# A nanobody against a MerR family regulator, substitution by substitution

The target is a MerR family transcriptional regulator from Nitrospirota, or possibly one domain of it. The binding site combines a long helical stretch near its C-terminus, a short acidic patch, and neighboring loops and strands. The binder is a 113-residue nanobody.

Target sequence: MEDSIPKQLGPKEICGLLNLSHRQLDYWVLIGVVRPILEPHGKKVFKRFTDDDFYFLKEVKALTDEGFLVSKAAQKVRESWSKRIRQNGQEESAK

Starting nanobody: EVQLVESGGGVVQPGGSLRLSCVASRITSGISAWAWYRQTPGNQRDWLATIFSSGTAYYADSVKGRFTVSRDNAKNTVYLQMNSLRPEDTALYYCRDGFYDYWGQGTLVTVSS

This is the structural model for those sequences.
């Protein structure tokens, strides 16, 4: 299994990798599930997602596939990630 | 490889305020989750706050209501606004990408009368 993804991901790559429609992704960005970086290129503005945004969105997608509303799914993923972040940093200093 | 640099520490009196900054460099895509920690000599690092790219933030109970984390995604910078400082807030403060085990040098905050 390939363990790397591009450092910069656009909406097309996210939708393809996660089996999301563009409308779903646009809605998820609109309601604040993640906040991509906005890059102006001439008169157009492109969205750029991080690799962590990809993994975050993947976890949200899994929960919505289980039937959670997207806002609840995002909340659950953030809570889980915050616990892991907290524990990882504190356990390192104890060891 | 991401490089993180904390700044803004100093000496303040109890009840005072400070604003810490942390800037990421050598990054092309941004950081999904920032975290702040602090550490006193001989003790483990204490988690203080996490902020996600959405702006949603989580805080340790010990600092909730006194500290506010914020971020400027365009500048790859996270901030920690510390208000109502107490002597027990004296520590070395670190920022971190929430998933990588990289710690900068820290910035020292001393709260003393």
């Amino acid at each position: 299994m390939e363990d790397s993804i591009p450092k910069q991901l656009g909406p097309k790559e996210i939708c393809g990798l996660l089996n999301l429609s563009h409308r779903q992704l646009d809605y998820w960005v609109l309601i604040g599930v993640v906040r991509p970086i906005l890059e102006p290129h001439g008169k157009k503005v492109f969205k750029r997602f991080t690799d962590d945004d990809f993994y975050f969105l993947k976890e949200v997608k899994a929960l919505t596939d289980e039937g959670f509303l997207v806002s609840k799914a995002a909340q659950k993923v953030r809570e889980s990630w915050s616990k892991r972040i907290r524990q990882n940093g504190q356990e390192e200093s104890a060891k | 490889e991401v490089q993180l640099v904390e700044s803004g520490g100093g000496v303040v009196q109890p009840g005072g305020s400070l604003r810490l900054s942390c800037v990421a460099s050598r990054i092309t895509s941004g950081i999904s989750a920032w975290a702040w920690y602090r550490q006193t000599p001989g003790n483990q690092r204490d988690w203080l706050a996490t902020i996600f790219s959405s702006g949603t933030a989580y805080y340790a109970d010990s600092v909730k209501g006194r500290f506010t984390v914020s971020r400027d995604n365009a500048k790859n910078t996270v901030y920690l606004q510390m208000n109502s400082l107490r002597p027990e807030d004296t520590a070395l403060y670190y920022c971190r990408d929430g998933f990588y085990d990289y710690w900068g040098q820290g910035t020292l905050v001393t709260v003393s009368s």

All structures here are computed models, and the binding outcomes drawn from them are predictions, with nothing measured. Residues are numbered sequentially along each chain, without an antibody numbering scheme.

In the starting model, the nanobody's CDR1 meets target K7, Q8, R48, T50, D52 and D53. CDR2 reaches target R35 and the helix around R78 to S82, CDR3 lies by D52, W81, I85 and E92, and framework residues cover I85 to S93. Each variant is compared with the reference, the best design so far, which at first is the starting nanobody.

## CDR1 and CDR2 by the target's R35 and D53

For S32R with S54H, predicted binding to the target is much lower. In the reference, binder S32 in CDR1 hydrogen bonds to target T50 and D53 and rests against D52. Binder S54 in CDR2 bonds to target R78 and, through its backbone, to R35. The variant has no reliable modeled placement, so its contacts are unknown. Arginine might seem suited to the nearby aspartates, but both substitutions put bulk where a small hydroxyl already fits, and either could be responsible.

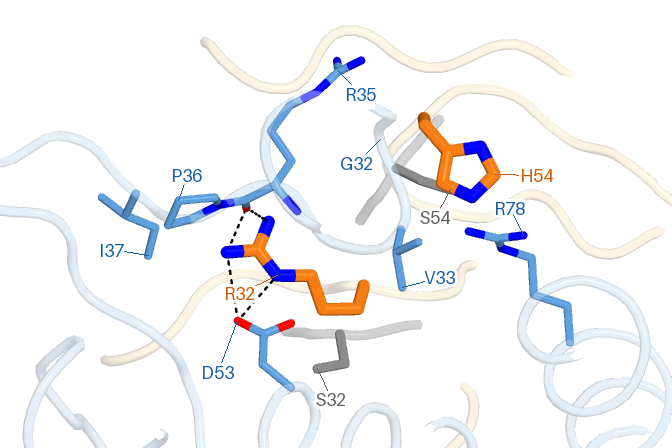
S32R and S54H near target R35, D53 and R78, with old side chains in gray, new ones in orange and target residues in blue. These views use one predicted model apiece and draw its polar contacts as dashes; only those that persist from model to model count as bonds in the text.

G30E with S53T, set against the reference, gives the reference a large advantage in predicted binding. Binder G30 only grazes target I37 and T50, while S53 hydrogen bonds to the backbone of target R35. The variant does not settle into a dependable pose. Glutamate adds charge and removes glycine's backbone freedom, and threonine adds a methyl group beside a hydrogen bond. This pair alone cannot separate those effects.

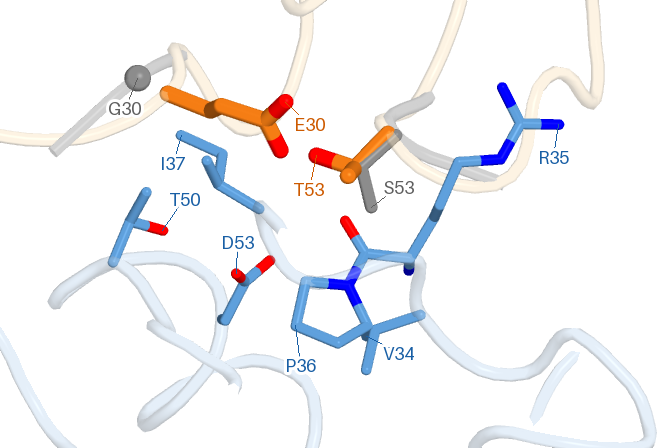
G30E and S53T near target R35, I37 and T50, with the variant overlaid on the reference pose.

## CDR3 and Y58 along the long helix

Next to the reference, the G98T and D101G variant is predicted to bind the target far worse. Binder G98 lightly brushes target I85, and binder D101 lies against target E92, putting two negative charges together. No trustworthy complex emerges for the variant. One substitution stiffens CDR3 while the other loosens it and removes a charge, and their contributions are tangled here.

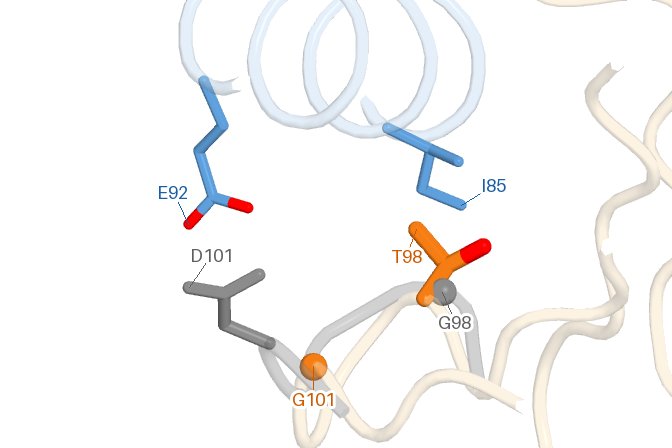
G98T and D101G beside target I85 and E92, superimposed on the reference pose.

What Y58I with R96W does to predicted binding is reduce it sharply. Binder Y58 in CDR2 lays its ring across target R78, E79 and S82, while R96 in CDR3 makes only glancing contact with I85, N88, G89 and E92. The variant's position on the target is unresolved. Isoleucine may cover the helix less well than a flat ring, and tryptophan may be too bulky at 96.

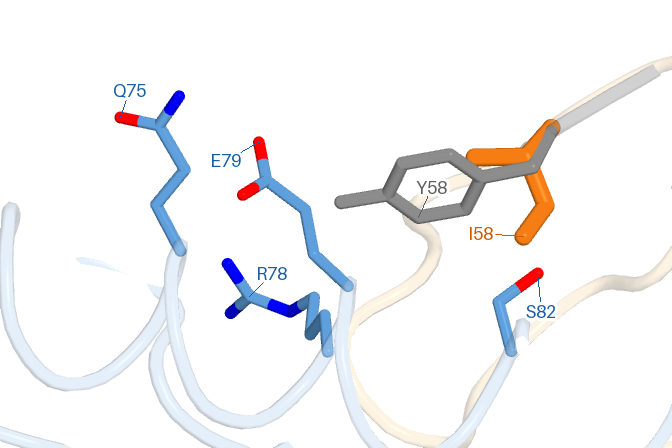
Y58I against target R78, E79 and S82, with the variant placed in the reference pose.

## The CDR1 edge and the CDR2 face

T28A with S53T seems to leave predicted affinity intact. Binder T28 uses its backbone to hydrogen bond with target Q8 and R48, and alanine keeps the R48 bond, as a backbone interaction allows. At binder position 53, threonine loses serine's bond to target R35 and only skims V34, R35 and D53. Since S53T is tolerated in this pairing, G30E becomes the likelier cause of the earlier drop. A tie leaves the reference unchanged.

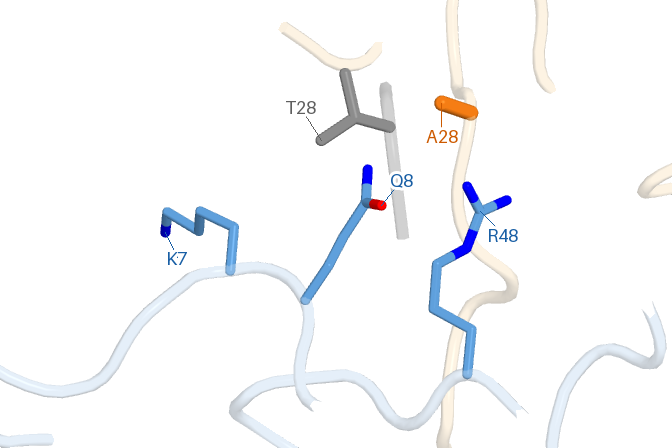
T28A beside target K7, Q8 and R48.

For F52E with S54W, predicted binding is far lower. Binder F52 sits against target R78, W81 and S82, and S54 bonds to R35 and R78. The model cannot place the variant with confidence. Glutamate could in principle pair with the arginine, but it gives up an aromatic surface beside a tryptophan. The other substitution again puts a large side chain at 54.

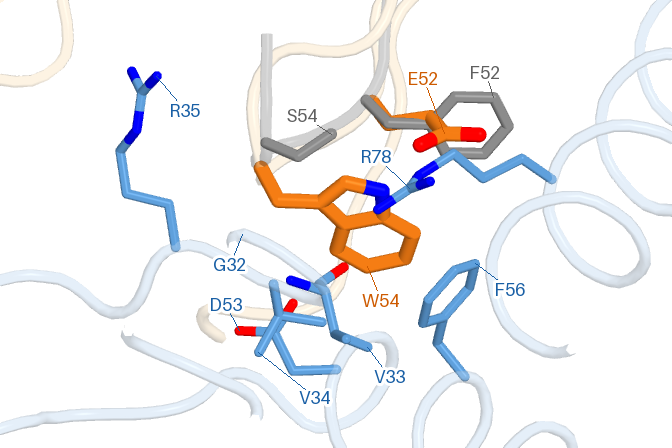
F52E and S54W near target R35, F56 and R78, overlaid on the reference pose.

S54L with R96A versus the reference comes out heavily in the reference's favor for predicted binding. Leucine cannot supply the hydroxyl of binder S54 near target R78, and alanine cannot reach as far along the target's I85 to E92 stretch as binder R96. No convincing pose results. Larger residues at 54 have each accompanied a steep drop, suggesting a preference for serine, though always alongside another substitution.

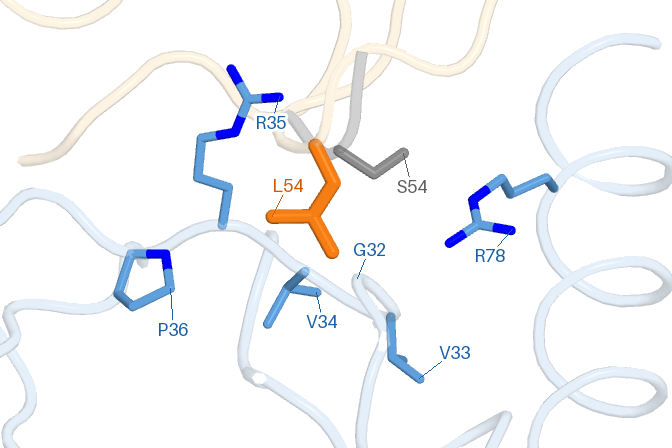
S54L near target V33, R35 and R78, with the variant set in the reference pose.

Next to the reference, the T50I variant is predicted to bind much worse. The binder's T50, in CDR2, has only faint contact with target S82 and I85, and with isoleucine there the complex is no longer reliably defined. Such light contact does not explain so large an effect. Threonine's size or hydroxyl may help support the surrounding binding face.

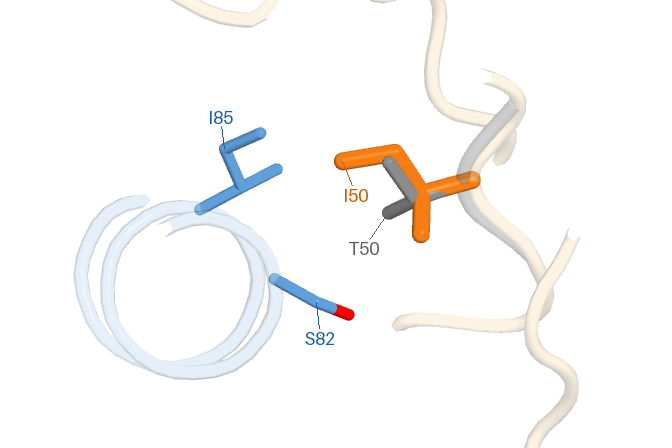
Binder T50I beside target S82 and I85, superimposed on the reference pose.

What T50P with F52R does to predicted binding is cut it severely. Binder T50 again loses its hydroxyl near target S82 and I85, this time to a proline that could distort the strand. Arginine replaces the ring of binder F52 on target R78, W81 and S82, and would bring positive charge close to R78. The variant lacks a credible placement, so both explanations remain conjecture.

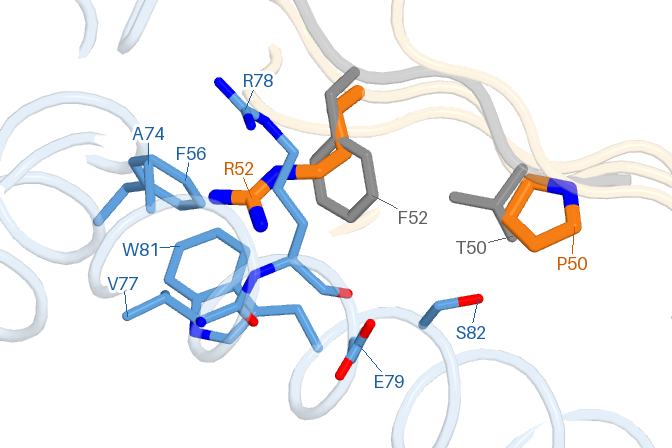
Binder T50P and F52R near target R78, W81 and S82, shown in the reference pose.

## CDR1 and CDR3 between K7 and E92

S29Y with F99D seems to diminish predicted affinity greatly. Binder S29 hydrogen bonds to the backbone of target K7 and touches target T50, while binder F99 nestles against D52, W81 and I85. The variant's pose is too uncertain to read. Tyrosine may overfill serine's space, and aspartate would replace a hydrophobic contact with a negative charge beside target D52.

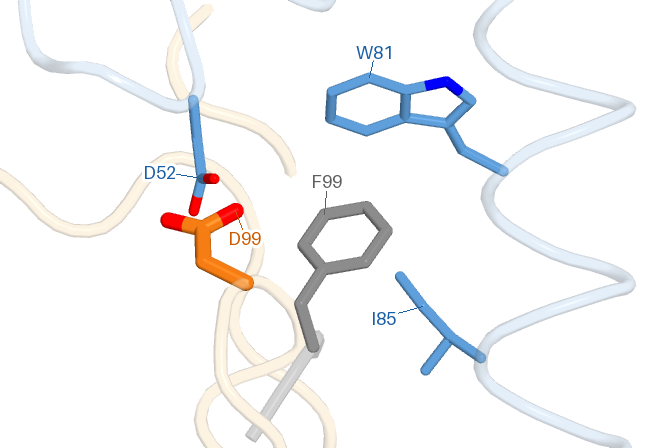
F99D near target D52, W81 and I85, with the variant overlaid on the reference pose.

For D101G alone, predicted binding is much higher. Binder D101 presses against the like-charged target E92, whereas glycine makes no persistent target contact. Elsewhere, binder S32 gains a backbone hydrogen bond to target D52, F52 reaches target F56, and F99 trades target I85 for Y55. Relief of repulsion is the simplest reading, though a more flexible loop may help too. The result also points to G98T as the likely liability in the earlier pairing. D101G is carried forward in the new reference.

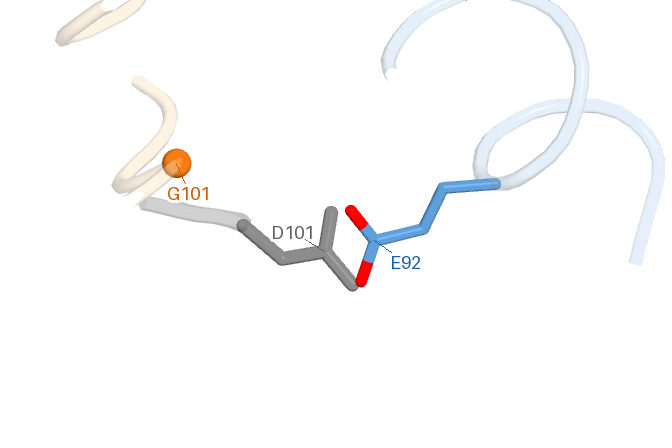
D101G beside target E92.

A35L versus this reference is a large predicted win for the reference. Binder A35 in CDR1 scarcely reaches target I85, while leucine packs against both I85 and R86. Binder Y37 also gains a bond to the backbone of target R86, R96 meets G89, and Y100 bonds to K7. However, binder S32 loses its bond to target D53, and Q44 and W47 stop packing against target Q90. The added bulk plausibly shifts the nanobody, costing more at distant contacts than it gains locally.

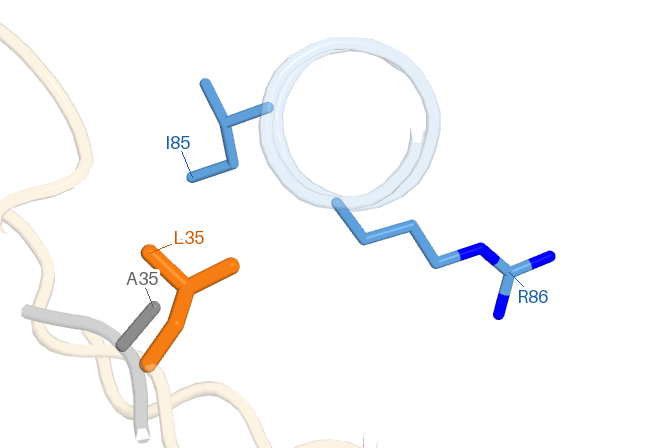
A35L next to target I85 and R86.

Next to the reference, the T28N and Y100K variant is predicted to bind far better. Binder N28 keeps threonine's backbone bond to target R48. In CDR3, Y100 offers one hydrogen bond to target D51, whereas lysine forms salt bridges with D51 and D52 and packs against D52, despite the positive target K7 nearby. Binder S29 bonds to the K7 backbone, S32 bonds to target T50, and S53 settles against R35, while S32 loses contacts with D52 and F99 leaves Y55. Charge pairing is an attractive explanation, but neither substitution is tested alone. Both enter the new reference.

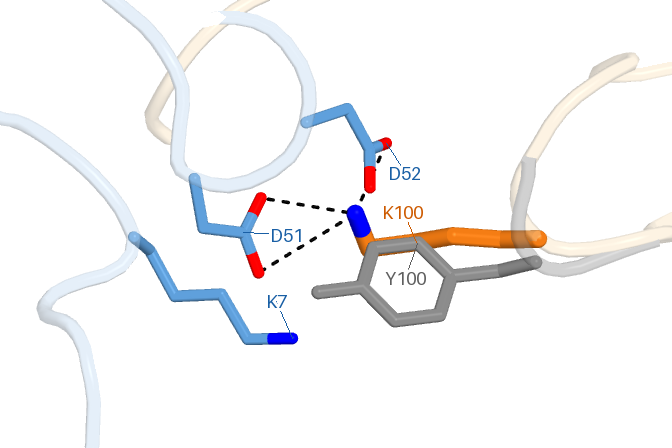
Y100K among target K7, D51 and D52.

## Contacts at R35, E92 and W81

What S53D with R96P does to predicted binding is lower it substantially. Aspartate keeps serine's contacts with target R35 and adds a backbone hydrogen bond, but sits near the target's own negative D53. In the current reference, binder R96 touches target G89 and forms a salt bridge with E92, and proline keeps neither contact. Binder W47 also loses target Q90 and F52 loses F56, although Y37 gains R86 and F99 gains I85. The new repulsion and the missing salt bridge could each contribute.

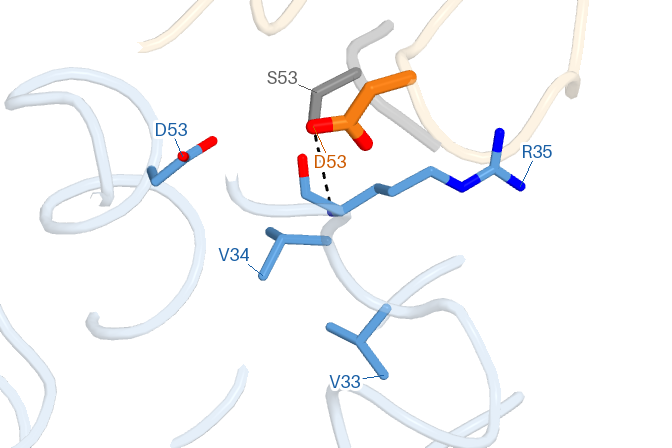
Binder S53D near target V34, R35 and D53.

F99L seems to leave predicted affinity about where it is. Like phenylalanine, leucine at binder position 99 rests on target D52 and W81, and it also reaches I85. Meanwhile, binder S29 loses its bond to target K7, F52 loses F56, and K100 no longer packs against D52. A hydrophobic side chain appears sufficient here, even without a ring. The reference keeps F99.

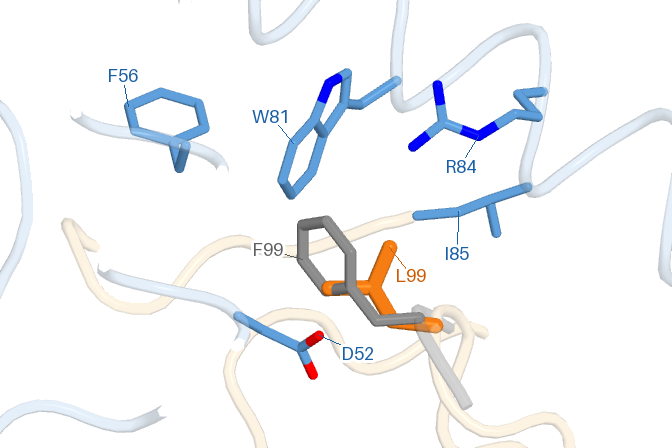
F99L against target D52, W81 and I85.

For S53T alone, predicted binding is lower. Threonine at binder position 53 retains both the hydrogen bond to the backbone of target R35 and the packing against it. Binder N28 gains a backbone bond to target Q8, while S29 loses its bond to K7. These contacts do not clearly explain the decline. Given the earlier tie alongside T28A, the cost of the extra methyl may depend on the surrounding sequence.

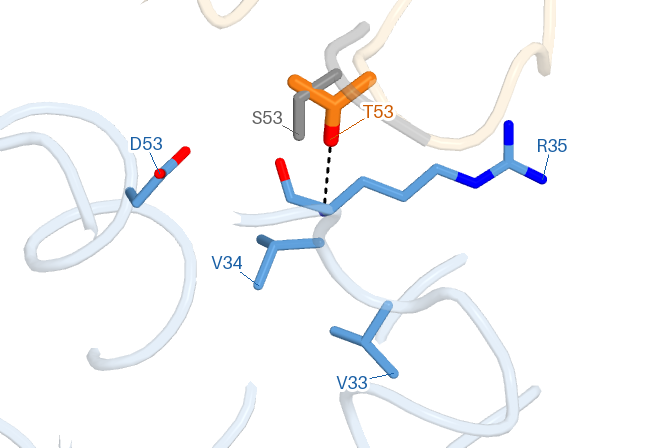
Binder S53T beside target V34, R35 and D53.

## The whole interface

The best design overall carries T28N, Y100K and D101G. It is predicted to bind far better than the starting nanobody, and its interface is modeled with confidence.

Final nanobody: EVQLVESGGGVVQPGGSLRLSCVASRINSGISAWAWYRQTPGNQRDWLATIFSSGTAYYADSVKGRFTVSRDNAKNTVYLQMNSLRPEDTALYYCRDGFKGYWGQGTLVTVSS

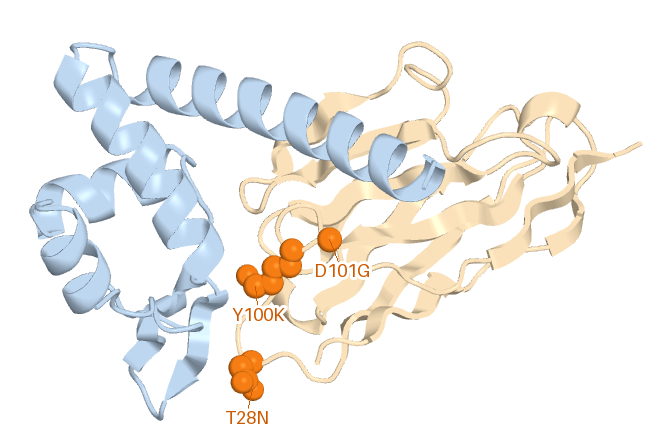
The final complex, with the target in pale blue, the nanobody in pale orange and the side chains changed from the start as orange spheres.

The predictions favor a CDR3 that complements the target's acidic residues: lysine at binder position 100 for D51 and D52, arginine at 96 for E92, and glycine in place of aspartate at 101. Only the last of these is tested by itself.

Along the target's long helix, the models favor keeping aromatic F52 and Y58 and a hydrophobic residue at 99, either phenylalanine or leucine. Framework Y37, R45, W47 and W103 cover the helix's far end, though their importance is untested. Binder serines 29, 32, 53 and 54 supply a close-fitting polar edge, while position 28 binds through its backbone and appears more permissive.

The predictions argue against extra bulk at binder positions 35 and 50 and against negative charge facing the target's acidic residues. With less certainty, they also discourage enlarging those serines, replacing G30 or G98, or putting a charge at 52.